Swapping residues in a nanobody against a cohesin domain-containing protein

The target is a cohesin domain-containing protein from Acidobacteriota.

Target sequence: MTQPAGSTFAVNVLLTGAQNVYSVPLQVSYDPKVLQVVNVSNGGLLSQDGQAVALVHRDDEQSGALQITATRPPGSAGISGQGAVVTLTFMAKASGQSTLTISKGGAKDPSMQSLPVSGAVATVTVQ

Starting nanobody binder, numbered sequentially along the chain: EVQLVESGGGVVQPGGSLRLSCVASRIIVSKHIMAWYRQTPGNQRDWLATIFKSGKIVYADSVKGRFTVSRDNAKNTVYLQMNSLRPEDTALYYCRDLDNYYWGQGTLVTVSS

This is the structural model for those sequences.
Amino acid sequence: MTQPAGSTFAVNVLLTGAQNVYSVPLQVSYDPKVLQVVNVSNGGLLSQDGQAVALVHRDDEQSGALQITATRPPGSAGISGQGAVVTLTFMAKASGQSTLTISKGGAKDPSMQSLPVSGAVATVTVQ
Amino acid sequence: EVQLVESGGGVVQPGGSLRLSCVASRIIVSKHIMAWYRQTPGNQRDWLATIFKSGKIVYADSVKGRFTVSRDNAKNTVYLQMNSLRPEDTALYYCRDLDNYYWGQGTLVTVSS
Repeated sequence: MTQPAGSTFAVNVLLTGAQNVYSVPLQVSYDPKVLQVVNVSNGGLLSQDGQAVALVHRDDEQSGALQITATRPPGSAGISGQGAVVTLTFMAKASGQSTLTISKGGAKDPSMQSLPVSGAVATVTVQ
Repeated sequence: EVQLVESGGGVVQPGGSLRLSCVASRIIVSKHIMAWYRQTPGNQRDWLATIFKSGKIVYADSVKGRFTVSRDNAKNTVYLQMNSLRPEDTALYYCRDLDNYYWGQGTLVTVSS
């Protein structure tokens, strides 16, 4: 995807074929010379039944590593379906290319059993 | 070492205005991407606005139309003009250099009726 320098844009982190998902840890790597993370928000999938989502995130901006955990309330059932887990808002700081590598490994059901999920890779070009 | 010193915070009634200042040392503000953030207790720091080296400014939707960024290159200072203040604007406000990731120490804004 292509963005002008000085723009902001959103990326939805999708989960397809979710079954009984309770908690999703995400790791996002990006080029911090090109991109700045300016917001992390709920994507809607984990709250589609109206339950709140705890969204904890930490951005190591020097390395371009963003860690996120989106979790349903304690004691709640998992969610099945497809949709966005989180929405990431970036600022395009400088011309260049940044690869976005998104890992969803370690997703858990309500019994804290691991669920098979796959990662994603995208490229952002800033002009 | 870069230093960013915010000032101009205070107590103001809803609907009021404040102008925050960020005075920089050891950098030239027009040669860096400069930003304003705010933080409420227990929450992450929220991005509000960025002024690019070119002078282009982008705002978060939550403050667009109410907040204005400017800079004075002769004083090496970035400003945040805050108008139509609301109780939810109560926060510690930070200036930030996005090229080197330095934060200021913050200035407190309290909006209370």

All structures and binding effects here are computed, not measured.

Round 1. Binder Arg96, in the CDR3 loop, forms a salt bridge with target Glu61. Does p.Arg96Gln reduce the binder's affinity?

Result: Yes, predicted affinity falls sharply, and no reliable binding pose emerges. Glutamine can hydrogen-bond but is neutral, so losing the charge pair is the likely cause. The starting design remains the parent sequence, the best so far and the base for the next swap.

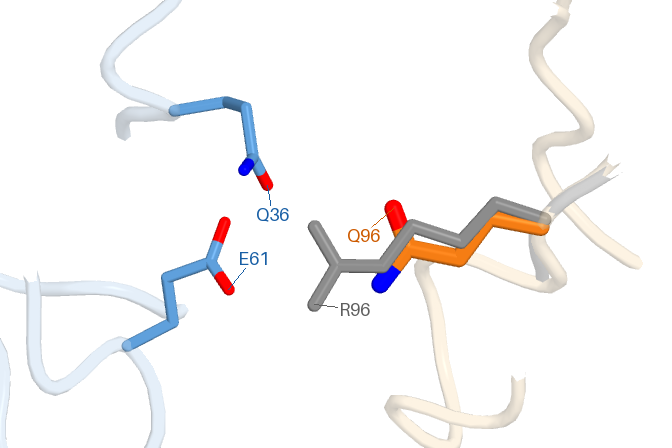
Binder p.Arg96Gln, with the old side chain gray, the new one orange, and target Gln36 and Glu61 blue. The close-ups each come from a single predicted structure, whose polar contacts are dashed; the text counts only contacts that most of the models share.

Round 2. Binder Lys56, in CDR2, rests against target Gly6 and hydrogen-bonds to its backbone. What consequence does p.Lys56Tyr have for binding?

Result: Predicted binding becomes much weaker, and the binder's placement is uncertain. A bulky ring may fit this stretch of backbone less well than a flexible, amine-tipped chain.

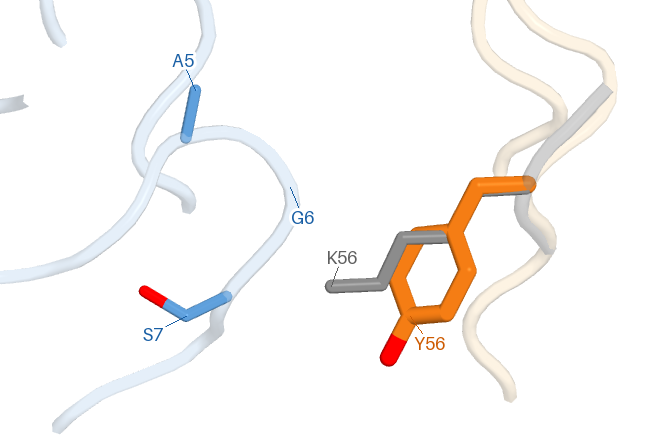
Binder p.Lys56Tyr with target Ala5, Gly6 and Ser7.

Round 3. In the binder's CDR2, Phe52 lies against target Gly6, Met91 and Lys93, while Ile57 makes no lasting contact. Does p.Phe52Met + p.Ile57Thr make the association less stable?

Result: No, the modelled association becomes more stable, and both swaps enter the parent sequence. Binder Met52 touches target Gly6 and Lys93. Nearby, binder Val58 gains contact with target Gly6, while binder Lys56 loses its hydrogen bond there. Flexible methionine may let the loop settle differently, but neither swap can be credited alone.

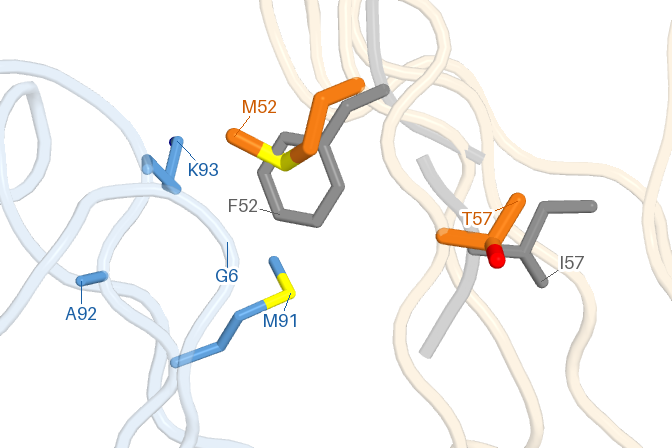
Binder p.Phe52Met + p.Ile57Thr with target Gly6, Met91, Ala92 and Lys93.

Round 4. Binder Thr50, in CDR2, touches target Met91, and binder Arg96 pairs with target Glu61. Can you tell whether p.Thr50Leu + p.Arg96Phe damages the interface?

Result: Yes, binding is predicted to suffer badly, with no dependable arrangement of the two proteins. Phenylalanine cannot form the salt bridge, and leucine may crowd target Met91, though their separate effects are unknown.

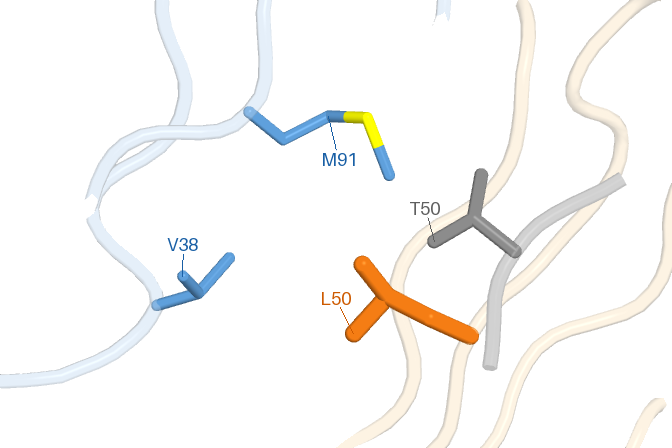
Binder p.Thr50Leu with target Val38 and Met91.

Round 5. In CDR3, binder Leu98 touches target Gln36 and hydrogen-bonds through its own backbone to target Lys93. Binder Tyr101 lies against target Glu61 and Gln62 and hydrogen-bonds to target Lys93 and the backbone of target Pro32. Which bin fits p.Leu98Met + p.Tyr101Arg: stronger binder, weaker binder, or no change?

Result: A far weaker binder is predicted, without a trustworthy pose. Arginine removes the aromatic ring and may repel target Lys93, but the methionine could also contribute.

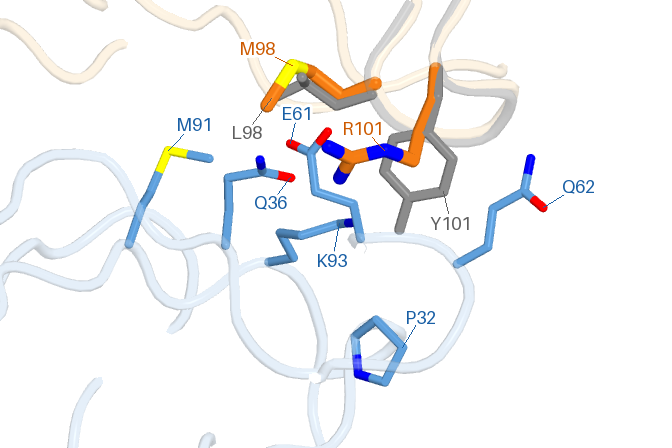
Binder p.Leu98Met + p.Tyr101Arg with target Pro32, Gln36, Glu61, Gln62, Met91 and Lys93.

Round 6. Binder Arg96 and Tyr101 both meet target Glu61, and the tyrosine also reaches target Pro32, Gln62 and Lys93. Does p.Arg96Asn + p.Tyr101Val reduce affinity?

Result: Yes, computed affinity drops steeply, and the binder finds no clear position. Both replacements are shorter and uncharged, so the salt bridge and the tyrosine's hydrogen bonds are probably lost together.

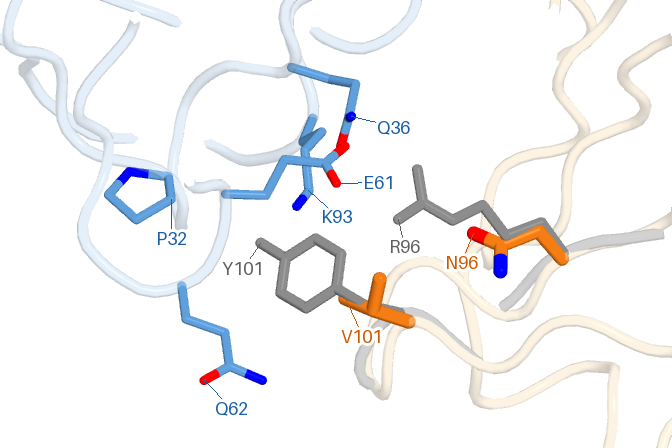
Binder p.Arg96Asn + p.Tyr101Val with target Pro32, Gln36, Glu61, Gln62 and Lys93.

Round 7. Binder Val58, in CDR2, touches target Gly6, and binder Leu98 contacts target Gln36 and Lys93. What does p.Val58Leu + p.Leu98Ile do to binding?

Result: Very little; predicted binding is about the same, and neither swap is kept. Binder Leu58 reaches target Gly6, Ser7 and Met91, whereas binder Ile98 only grazes target Gln36, Met91 and Lys93. Binder Lys56 shifts its hydrogen bond from the backbone of target Ala5 to that of Gly6, and binder Tyr101 loses its bond to target Pro32. Gains in CDR2 may offset losses in CDR3.

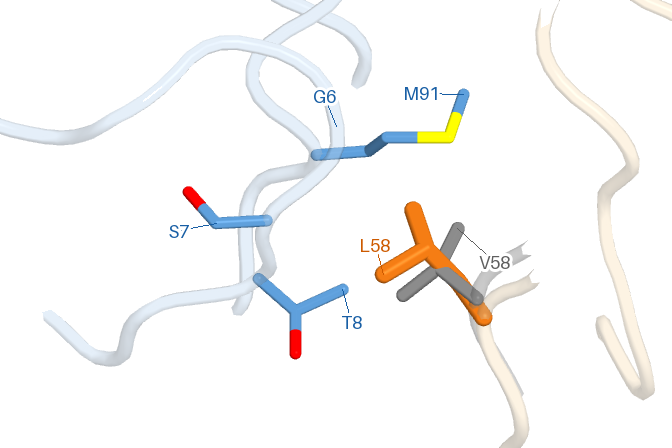
Binder p.Val58Leu with target Gly6, Ser7, Thr8 and Met91.

Round 8. Binder Leu98 meets target Gln36 and bonds through its backbone to target Lys93. Does p.Leu98Ile alone make the association less stable?

Result: Yes, the modelled association becomes far less stable, leaving the contacts uncertain. Isoleucine branches closer to the backbone than leucine and may fit this loop poorly. The contrast with round 7 suggests that p.Val58Leu compensates there.

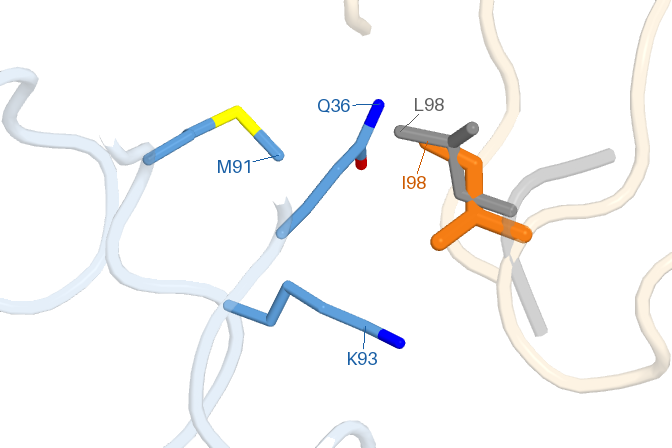
Binder p.Leu98Ile with target Gln36, Met91 and Lys93.

Round 9. Binder Thr50 sits against Met91, on a strand of the target. Can you tell whether p.Thr50Ser damages the interface?

Result: No, it is predicted to benefit binding, and it joins the parent sequence. Binder Ser50 still touches target Met91, and binder Met52 now reaches that residue too. Removing threonine's methyl group may leave room for the two methionines to meet.

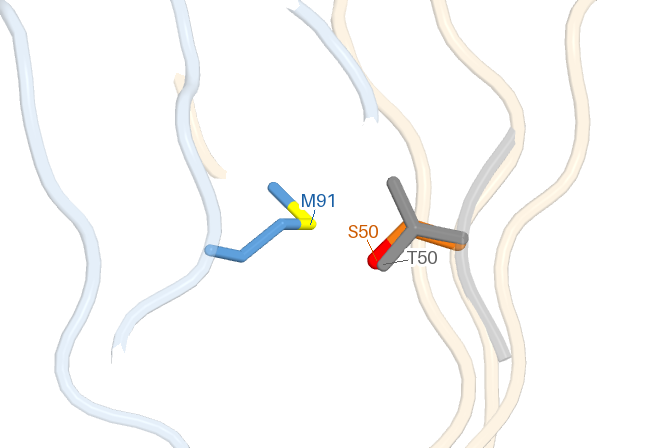
Binder p.Thr50Ser with target Met91.

Round 10. In the updated parent sequence, binder Arg96 still pairs with target Glu61. Does p.Arg96Asn give a stronger binder, a weaker binder, or no change?

Result: A much weaker binder is predicted, with no settled pose. Short, neutral asparagine presumably cannot replace the salt bridge, and this swap is costly even with binder Tyr101 intact.

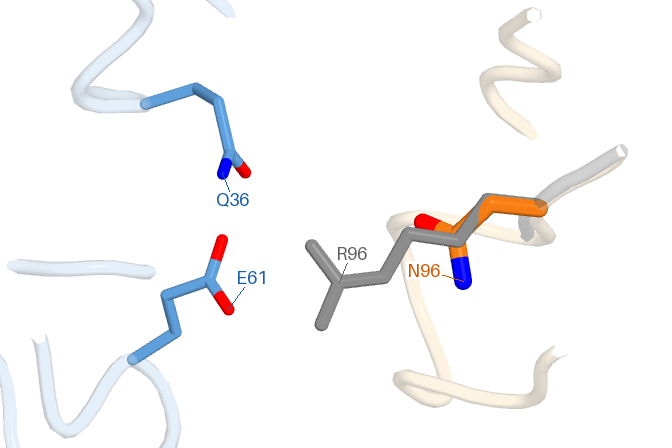
Binder p.Arg96Asn with target Gln36 and Glu61.

Round 11. Binder Arg96 bridges to target Glu61 as in round 1, but CDR2 now differs. Does p.Arg96Gln reduce affinity in this setting?

Result: Yes, predicted affinity again falls sharply, and the binder cannot be placed reliably. The revised CDR2 apparently does not make up for the missing charge.

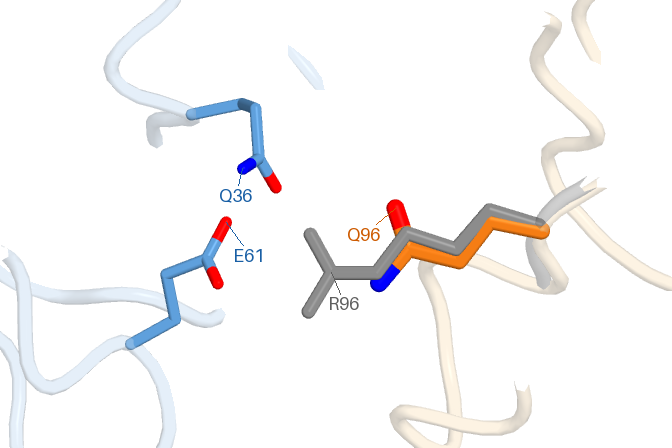
Binder p.Arg96Gln with target Gln36 and Glu61.

Round 12. Binder Leu98 still contacts target Gln36 and Lys93. What consequence does p.Leu98Ile have now that the binder carries Ser50?

Result: Predicted binding becomes much weaker. Binder Ile98 merely brushes target Gln36, Met91 and Lys93, and binder Trp47 and Met52 both lose contact with target Met91. Binder Tyr101 trades its hydrogen bond to the backbone of target Pro32 for one to that of Glu61, and binder Val58 picks up target Thr8. The altered branching seems to disturb packing well beyond its own position.

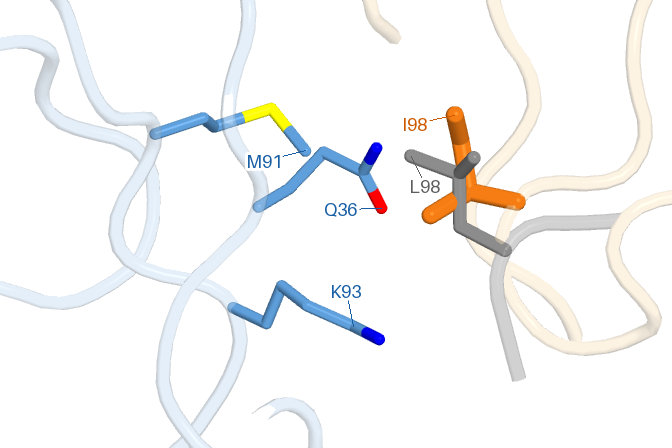
Binder p.Leu98Ile with target Gln36, Met91 and Lys93.

Round 13. Binder Val58 now touches target Gly6 and Met91, while binder Tyr101 engages target Pro32, Glu61, Gln62 and Lys93. Does p.Val58Leu + p.Tyr101Ile make the association less stable?

Result: Yes, the computed association is far less stable. Binder Leu58 adds target Ser7, but binder Ile101 retains only target Gln62. Target Met91 loses binder Ser50 and Met52 while gaining binder Leu98, and binder Lys56 moves its hydrogen bond from target Ala5 to Gly6. Since p.Val58Leu appears helpful in round 7, losing the tyrosine is the likelier cause, although that swap is not tested alone.

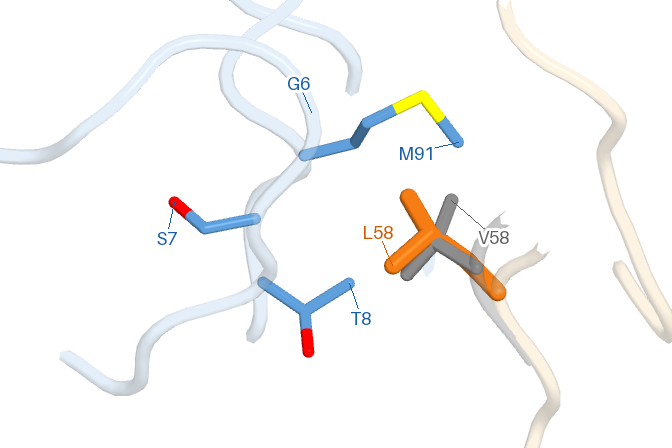
Binder p.Val58Leu with target Gly6, Ser7, Thr8 and Met91.

Round 14. Binder Leu98 contacts target Gln36 and Lys93, and binder Tyr101 hydrogen-bonds to target Pro32 and Lys93. Can you tell whether p.Leu98Lys + p.Tyr101Phe damages the interface?

Result: Yes, binding is expected to suffer greatly, and no convincing complex forms. Phenylalanine keeps the ring but lacks the hydrogen-bonding hydroxyl, while lysine brings a like charge near target Lys93. Either change, or both, could be responsible.

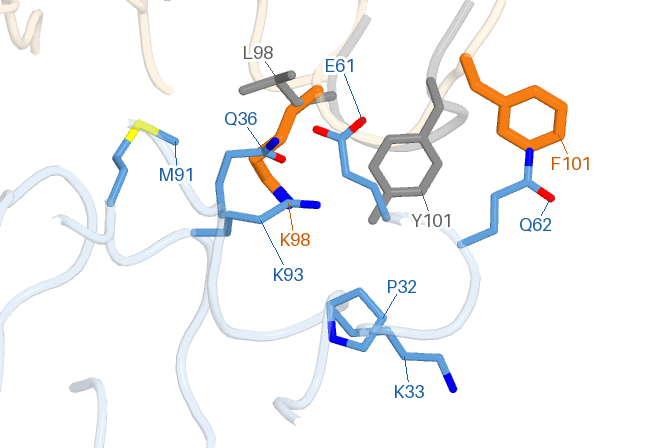
Binder p.Leu98Lys + p.Tyr101Phe with target Pro32, Lys33, Gln36, Glu61, Gln62, Met91 and Lys93.

Round 15. Binder Asp99, in CDR3, makes only glancing contact with target Lys93. Where does p.Asp99Tyr belong: stronger binder, weaker binder, or no change?

Result: A far weaker binder is predicted, with its pose unresolved. So faint a contact does not explain the loss. Aspartate may support the loop's shape or attract the lysine from a distance.

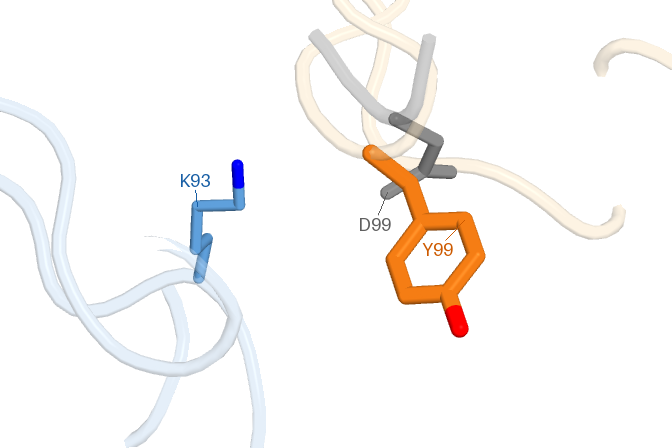
Binder p.Asp99Tyr with target Lys93.

Round 16. Binder Ile33, in CDR1, leans against target Lys93. Does p.Ile33Asp reduce affinity?

Result: Yes, predicted affinity decreases greatly, and the binder has no well-defined position. Despite its opposite charge, aspartate is a poor substitute here, perhaps because isoleucine covers the lysine's hydrocarbon stem, where burying a charge would be costly.

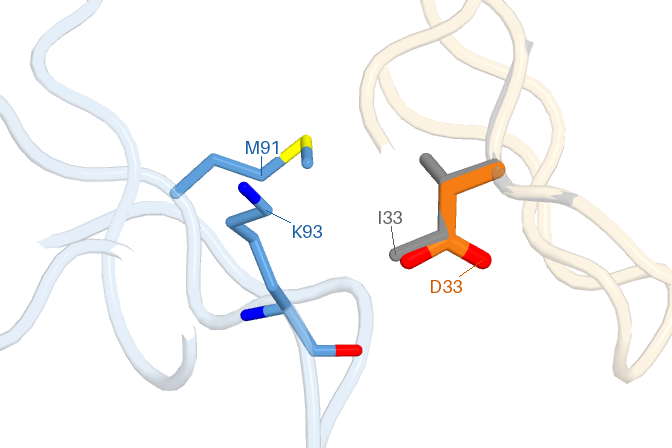
Binder p.Ile33Asp with target Met91 and Lys93.

Round 17. Binder Met52 spans target Gly6, Met91 and Lys93. What consequence does p.Met52Leu have for binding?

Result: Modelled binding becomes much weaker. Binder Leu52 touches target Ala5 and Gly6 but loses target Met91 and Lys93. Phenylalanine and methionine can each contact both of those residues, so leucine probably lacks the necessary reach or shape.

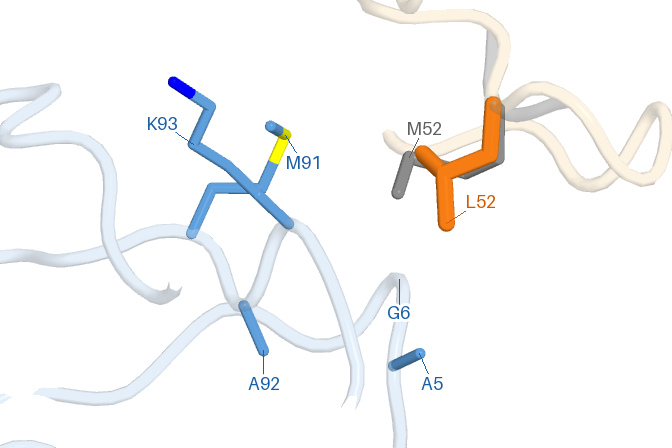
Binder p.Met52Leu with target Ala5, Gly6, Met91, Ala92 and Lys93.

Round 18. Binder Arg96 makes its salt bridge with target Glu61. Does p.Arg96Tyr make the association less stable?

Result: Yes, the predicted association is far less stable, with no credible pose. Tyrosine offers length and a hydrogen-bond donor, but like every replacement tried here it lacks the positive charge that seems to matter.

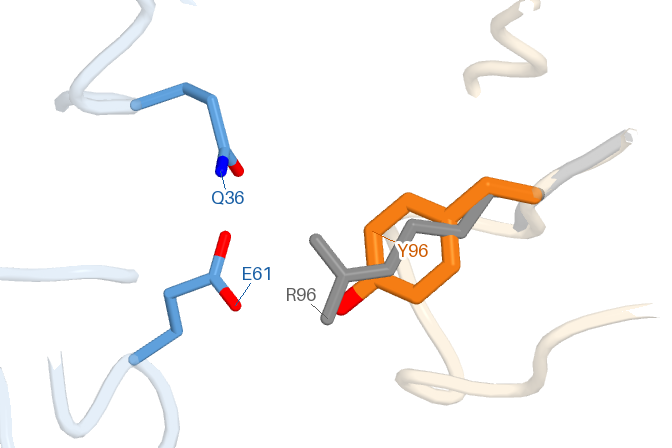
Binder p.Arg96Tyr with target Gln36 and Glu61.

The best design overall carries p.Thr50Ser + p.Phe52Met + p.Ile57Thr, all in CDR2. It is predicted to bind far better than the starting design, through a confidently modelled interface.

Final sequence: EVQLVESGGGVVQPGGSLRLSCVASRIIVSKHIMAWYRQTPGNQRDWLASIMKSGKTVYADSVKGRFTVSRDNAKNTVYLQMNSLRPEDTALYYCRDLDNYYWGQGTLVTVSS

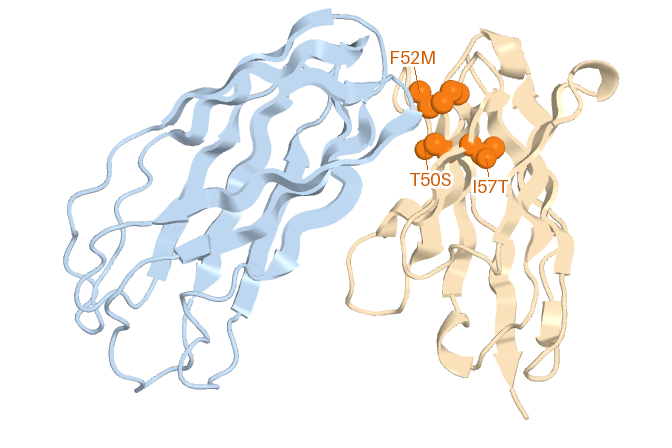
The final complex, with the target pale blue, the binder pale orange, and the side chains that differ from the start as orange spheres.

For this target, the predictions favor a binder whose CDR3 keeps positively charged Arg96 opposite target Glu61. They also favor binder Leu98, against target Gln36 and backbone-bonded to target Lys93, and binder Tyr101, which combines packing against target Glu61 and Gln62 with hydrogen bonds to target Pro32 and Lys93. Binder Asp99 is worth retaining, though its role is unclear.

Around target Gly6, Met91 and Lys93, the predictions favor close, largely nonpolar packing from the binder: small Ser50, long and flexible Met52 (introduced together with Thr57), and hydrophobic Ile33 and Val58, with Lys56 bonding to the backbone of target Ala5. In the binder's framework, Trp47 covers target Thr8, Val38 and Met91, and Gln44 hydrogen-bonds to target His57, though neither is tested by a swap.

The predictions argue against a neutral residue at binder position 96, tyrosine at 56 or 99, aspartate at 33, leucine at 52, and isoleucine on its own at 98. Replacing binder Tyr101 also looks risky, although that evidence comes only from paired swaps.